Biochemist: Which surface does this nanobody cover on its target, a DUF4248 domain-containing protein from Marinilabilia?

Target: MEVKIKGCVPKSLFARMYMREGVYARPVEAFTRMLKESREVMDKLRAAGYAPTHKTLTPKQAQIVIDHFGLPDIDSPETKKYFSCSTTVTPSKS

Starting nanobody: EVQLVESGGGVVQPGGSLRLSCVASRISYSLDVAAWYRQTPGNQRDWLATILFNGTTSYADSVKGRFTVSRDNAKNTVYLQMNSLRPEDTALYYCRDLPNGYWGQGTLVTVSS

In silico complex, binder last:
């Protein structure tokens, strides 16, 4: 399954996908710390122009995160706003 | 206050297997994003594997195919199954609550004939 990123992705979306609601008092800060603690990921993000104070990730930066941590839920309505999966073309009849 | 408790360490022969466990000390605490690390004397702690609350995993290349991280959400426990152990796997193994930054005390694994 191949994931395509439609544009810049809010860190708050990643925080909701990785940091289960109700478990973390400050989910965006928890997600940001998870990135900082993963040296290989953080090095790639920094080389791609990321800084911890940024509120969004570019498509390149978002792909780096997904490549390392996976994408736990692609099928939610909110997630589909920013991501799509490459699949066999489905014929449309209308 | 939350403490992470590792267990399951011990002495095994090369080629052997061992299963480590990590549990949080408080029943209401959720260990949703956990990682395993190991450390040899004089070195930094090395990342081994991460597991998310939904079972999504990632592994360091050095252990991929030999180590498996898993979780039992009913017991709020994370496991590290270590197979095909080698002498170089001898280390102190740590569990970490990755987003909150908490560490366990470590459990010693010795691989020796």
């Amino acid at each position: 399954m191949e994931v395509k990123i439609k544009g810049c992705v809010p860190k708050s979306l990643f925080a909701r996908m990785y940091m289960r609601e109700g478990v973390y008092a400050r989910p965006v800060e928890a997600f940001t710390r998870m990135l900082k603690e993963s040296r290989e990921v953080m090095d790639k993000l920094r080389a791609a122009g990321y800084a911890p104070t940024h509120k969004t990730l570019t498509p390149k930066q978002a792909q780096i995160v997904i490549d390392h941590f996976g994408l736990p839920d692609i099928d939610s309505p909110e997630t589909k706003k920013y991501f799509s999966c490459s699949t066999t073309v489905t014929p449309s009849k209308s | 206050e939350v403490q992470l408790v590792e267990s399951g360490g011990g002495v095994v022969q090369p080629g052997g297997s061992l299963r480590l466990s990590c549990v949080a000390s408080r029943i209401s605490y959720s260990l949703d994003v956990a990682a395993w690390y190991r450390q040899t004397p004089g070195n930094q702690r090395d990342w081994l594997a991460t597991i998310l609350f939904n079972g999504t995993t990632s592994y360091a290349d050095s252990v991929k195919g030999r180590f498996t991280v898993s979780r039992d959400n009913a017991k709020n426990t994370v496991y590290l199954q270590m197979n095909s152990l080698r002498p170089e796997d001898t280390a102190l193994y740590y569990c970490r609550d990755l987003p909150n930054g908490y560490w366990g005390q470590g459990t010693l694994v010795t691989v020796s004939s």

Structural biologist: A patch of helices and loops, with nonpolar and aromatic target residues such as Tyr18, Tyr24 and Met34 alongside charged Arg20 and Glu37. Every structure and binding outcome here is computed, not measured. Numbering runs sequentially along each chain.

Biochemist: What's the verdict on the first trial, T56P+D97Y?

Structural biologist: Very unfavourable, with much weaker predicted binding. Binder Thr56 in CDR2 and Asp97 in CDR3 only graze the target, so their contacts don't explain why the variant has no reliable pose. The starting design remains the current lead.

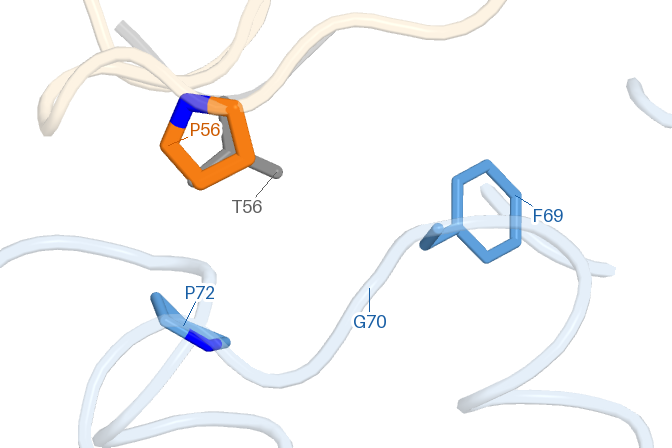
T56P overlaid on the earlier pose near target Phe69, Gly70 and Pro72, with the old side chain gray, the new one orange and target residues blue. Here and below, any dashes link polar atoms that lie close in one sampled model; only those that persist from model to model count as bonds in the text.

Biochemist: How does N54R stack up against the current lead?

Structural biologist: Roughly level in predicted binding, so it isn't kept. Binder Asn54 in CDR2 merely brushes target Pro72, and arginine finds no steady partner.

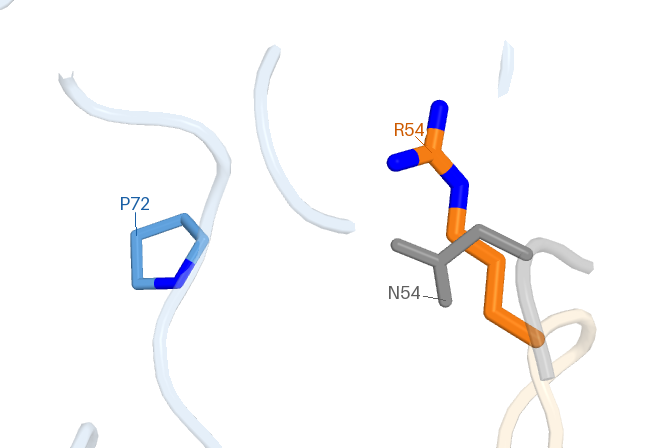
N54R near target Pro72.

Biochemist: Is D32E+L52N+F53H worse at binding?

Structural biologist: No, it is predicted to be better, and becomes the current lead. In the binder's CDR1, Glu32 keeps aspartate's salt bridge to target Arg20. In CDR2, Asn52 trades leucine's packing on target Tyr18 for a hydrogen bond to the Leu71 backbone, while His53 still packs on target Arg20 and adds a hydrogen bond to Asp73. Polar side chains seem to suit this target loop, though no single mutation can take the credit.

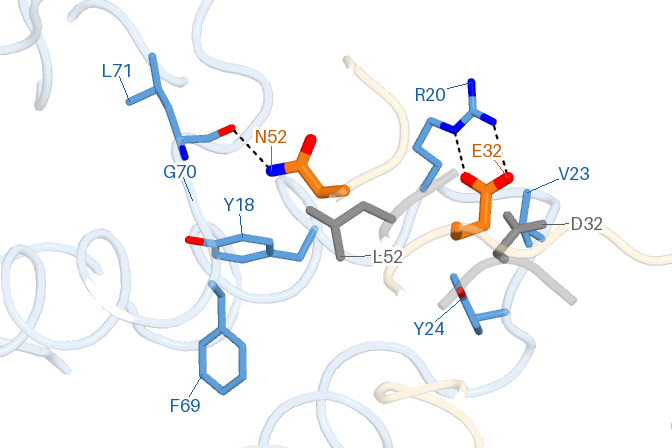
D32E+L52N with target Tyr18, Arg20, Tyr24 and Leu71.

Biochemist: T50S+N54G: tighter, looser or the same?

Structural biologist: Much looser, by prediction. In the current lead's CDR2, Thr50 hydrogen-bonds to the target's His68 backbone and packs on Phe69, and Asn54 now hydrogen-bonds to the target's Leu71 backbone and Asp73. Losing threonine's methyl or asparagine's amide could explain why no dependable pose emerges.

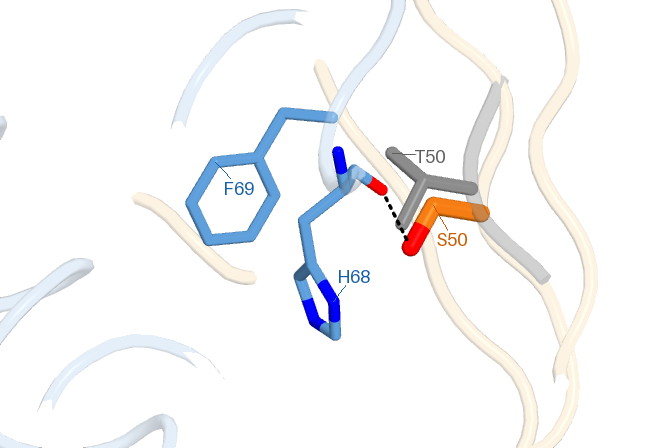
T50S beside target His68 and Phe69.

Biochemist: Is binding lower or higher after N54S+T56I?

Structural biologist: Predicted to be far lower, with no trustworthy pose. Binder Asn54 and Thr56 both hydrogen-bond to the target's Leu71 backbone. Serine may be too short to replace the amide, and isoleucine has no hydroxyl.

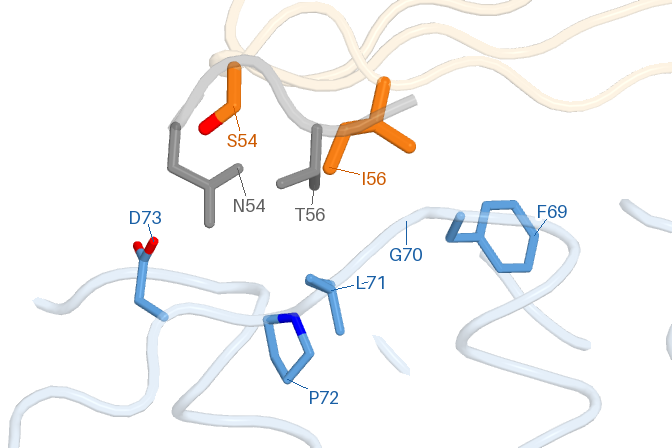
N54S+T56I along target Phe69 to Asp73.

Biochemist: Is binding worse or better with V33W+N52L+R96H?

Structural biologist: Worse, as modelled. Binder Val33 in CDR1 hardly reaches the target, whereas tryptophan packs on its Tyr18, Met19, Phe31, Met34 and Phe69. But binder Leu52 gives up the bond to target Leu71 for packing on Tyr18, and His96 in CDR3 loses arginine's salt bridge and backbone hydrogen bond to target Glu37. The extra packing may not repay those losses.

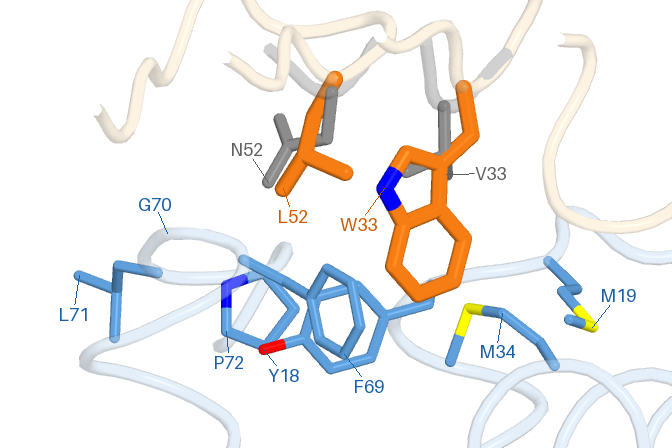
V33W+N52L with target Tyr18, Met19, Met34 and Phe69.

Biochemist: What's the verdict on T56V+L98Q+G101D?

Structural biologist: Strongly unfavourable for predicted binding, and the placement is uncertain. Valine removes the hydroxyl of binder Thr56. In CDR3, glutamine puts a polar group where Leu98 packs on target Met34 and Phe69, and aspartate replaces Gly101 near the like-charged target Glu37. Any of these could hurt.

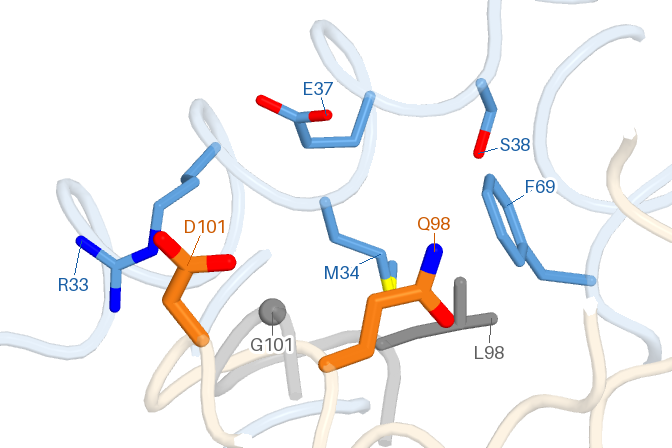
L98Q+G101D near target Met34, Glu37 and Phe69.

Biochemist: How does T57A+S58E compare with the current lead?

Structural biologist: Far behind in predicted binding, without a credible pose. In CDR2, Thr57 only skims target Gly70, but Ser58 hydrogen-bonds to the target's Asp67 backbone and packs on His68. A longer, acidic side chain may fit poorly there.

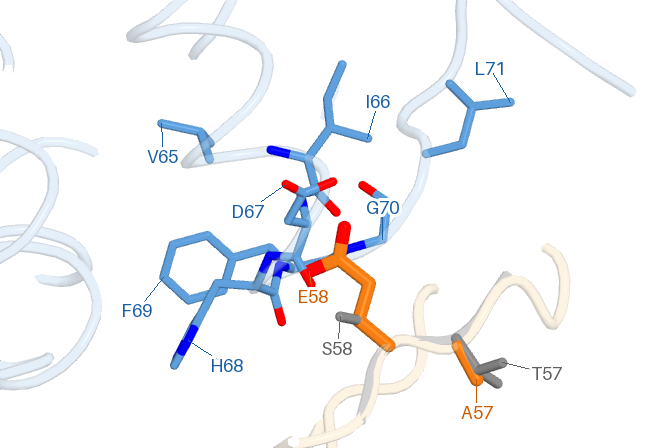
T57A+S58E overlaid on the earlier pose near target Asp67, His68 and Gly70.

Biochemist: Is R96N+P99D a worse binder?

Structural biologist: Yes, it is predicted to be much worse, and no clear pose emerges. Asparagine cannot replace the salt bridge from binder Arg96 to target Glu37. Aspartate brings charge where CDR3's Pro99 nestles against target Met19, Tyr24 and Met34, which is probably costly too.

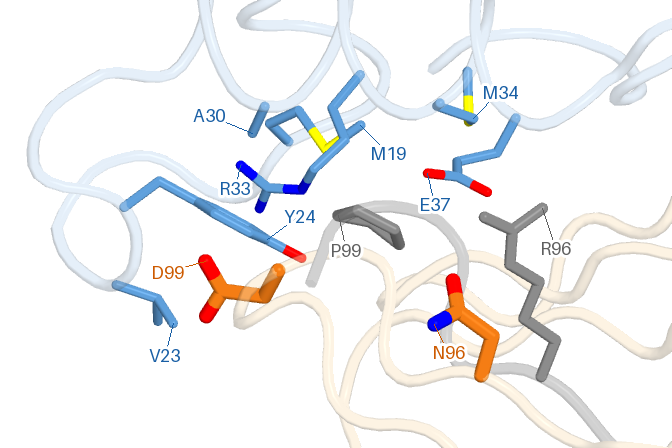
R96N+P99D with target Met19, Tyr24, Met34 and Glu37.

Biochemist: Tighter, looser or the same with N52L+P99K?

Structural biologist: Far looser in the prediction, with no reliable placement. Leucine removes binder Asn52's hydrogen-bonding amide, and lysine brings a positive charge to proline's largely nonpolar site. That site may dislike either charge, though neither is tested alone.

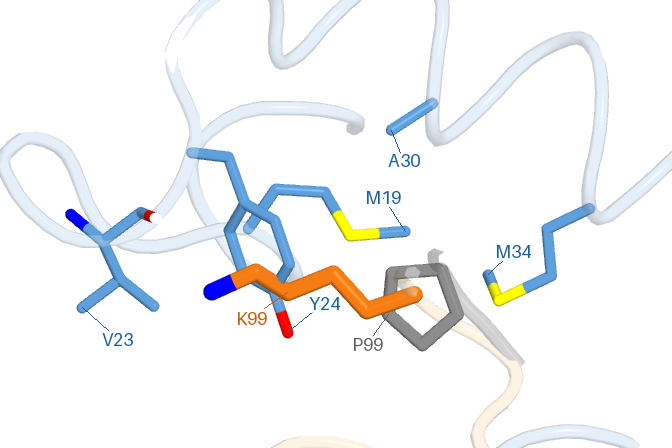
P99K overlaid on the earlier pose near target Met19, Tyr24 and Met34.

Biochemist: Does N54D lower or raise binding?

Structural biologist: It lowers predicted binding sharply, leaving no convincing pose. Aspartate is about the size of binder Asn54, but cannot donate its hydrogen bonds to the target's Leu71 backbone and Asp73, and probably repels the latter.

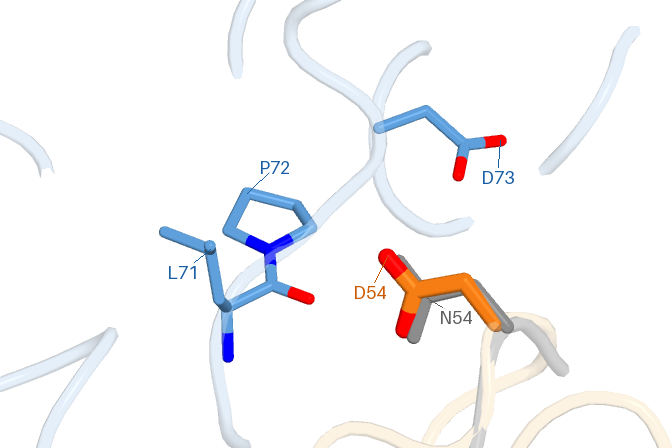
N54D overlaid on the earlier pose beside target Leu71, Pro72 and Asp73.

Biochemist: Is binding worse or better with E32Q+S58D+L98A?

Structural biologist: Much worse, by prediction, and the pose is unresolved. Glutamine removes the charge that pairs binder Glu32 with target Arg20, aspartate sits near target Asp67, and alanine is probably too small to match leucine's packing on target Met34 and Phe69. Their effects can't be separated.

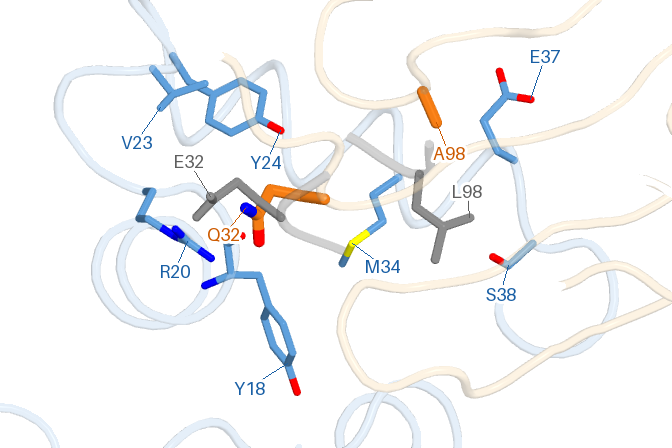
E32Q+L98A with target Arg20, Tyr24 and Met34.

Biochemist: And the verdict on N54R+N100H?

Structural biologist: Unfavourable, with weaker predicted binding. Binder Arg54 forms salt bridges with target Asp73 and Asp75, and His100 in CDR3 packs on target Tyr24, which asparagine only grazes. However, binder position 54 loses its bond to the target's Leu71 backbone, and His53 its bond to Asp73. N54R is neutral in the starting design, where asparagine does little; here it may disrupt a useful network, though N100H could also contribute.

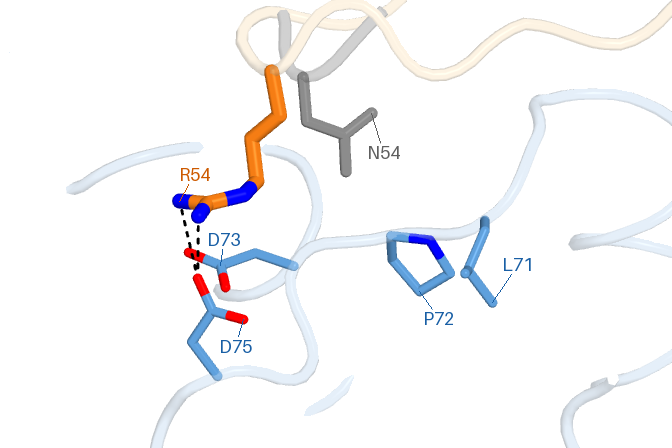
N54R with target Leu71, Asp73 and Asp75.

Biochemist: How does S58G stack up?

Structural biologist: Ahead in predicted binding, so it becomes the current lead. Glycine gives up serine's hydrogen bond to the target's Asp67 backbone and makes only glancing contact. Yet the binder's framework Trp47 gains a hydrogen bond to target His68 and packing on Glu40, and binder Thr56 now packs on target Gly70. Removing the side chain may let its neighbours settle closer.

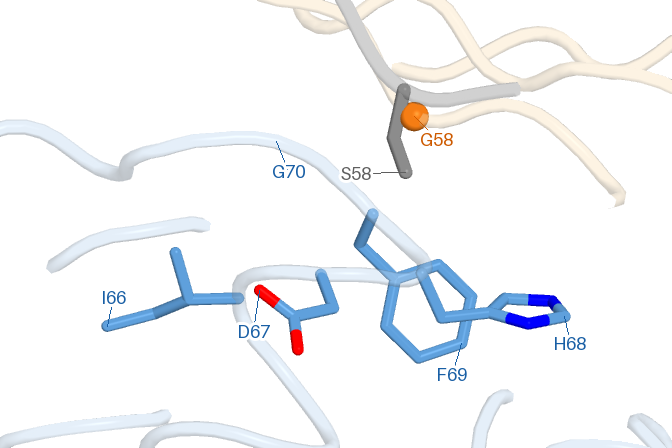
S58G beside target Asp67, His68 and Gly70.

Biochemist: Is E32D+N52L worse at binding?

Structural biologist: Yes, predicted to be far worse. Local contacts don't explain it: binder Asp32 keeps the salt bridge to target Arg20, and Leu52 packs on target Tyr18, as Asn52 does in the current lead. The pose shifts, however, and binder Trp47 loses its hydrogen bonds to target Glu40 and His68.

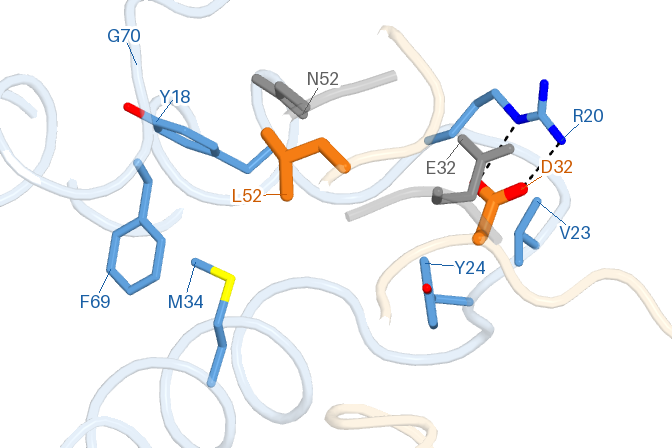
E32D+N52L with target Tyr18, Arg20, Val23 and Tyr24.

Biochemist: V33I+T56S: tighter, looser or the same?

Structural biologist: Tighter, as modelled, and both are kept. In the current lead, binder Val33 packs on target Met34; isoleucine also reaches Tyr18 and Met19, while binder Asn52 leaves target Tyr18. Binder Ser56 preserves threonine's packing and its hydrogen bond to the target's Leu71 backbone. Fuller nonpolar packing is a plausible cause, but neither mutation is isolated.

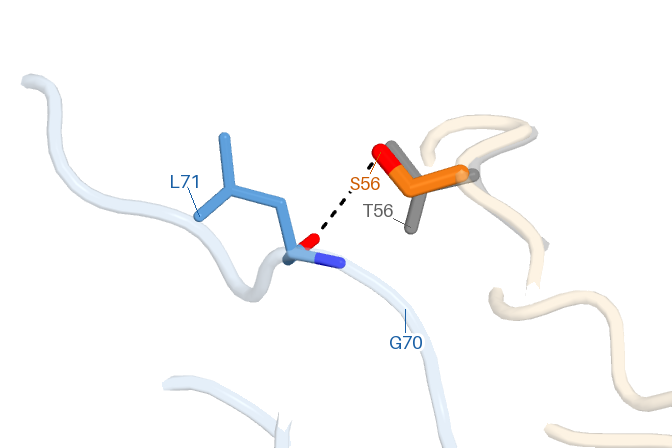
T56S beside target Gly70 and Leu71.

Biochemist: Which design is best overall?

Structural biologist: The one carrying D32E+V33I+L52N+F53H+T56S+S58G, with a confidently modelled interface and far better predicted binding than the start.

Final nanobody: EVQLVESGGGVVQPGGSLRLSCVASRISYSLEIAAWYRQTPGNQRDWLATINHNGSTGYADSVKGRFTVSRDNAKNTVYLQMNSLRPEDTALYYCRDLPNGYWGQGTLVTVSS

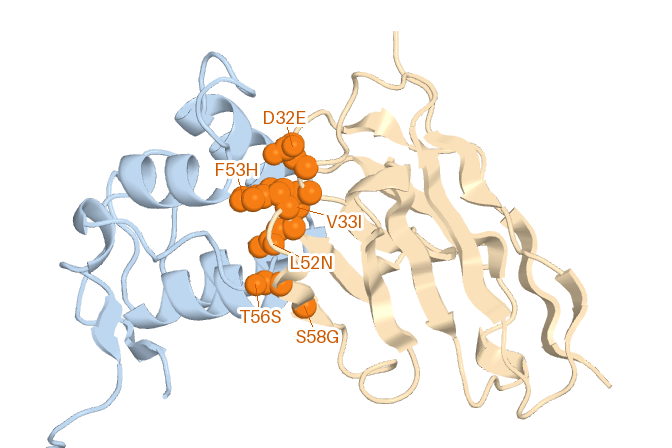
The whole final complex, target pale blue and binder pale orange, with side chains that differ from the start as orange spheres.

Biochemist: So what does this target want from a binder?

Structural biologist: The predictions favour nonpolar binder residues, Ile33, Leu98 and Pro99, around target Met34, with Glu32 and Arg96 pairing with target Arg20 and Glu37. Along the target's His68 to Asp73 stretch, they favour hydrogen-bonding side chains in CDR2: Thr50, Asn52, His53, Asn54 and Ser56. Glycine suits binder position 58, apparently helping framework Trp47 engage the target.

The clearest thing to avoid is aspartate at binder position 54. On evidence from combined mutations only, the predictions also disfavour acids at binder position 58, charge at 99, small or polar residues at 98, a return to leucine at 52, and losing the hydroxyl at 56 or the charges at 32 and 96.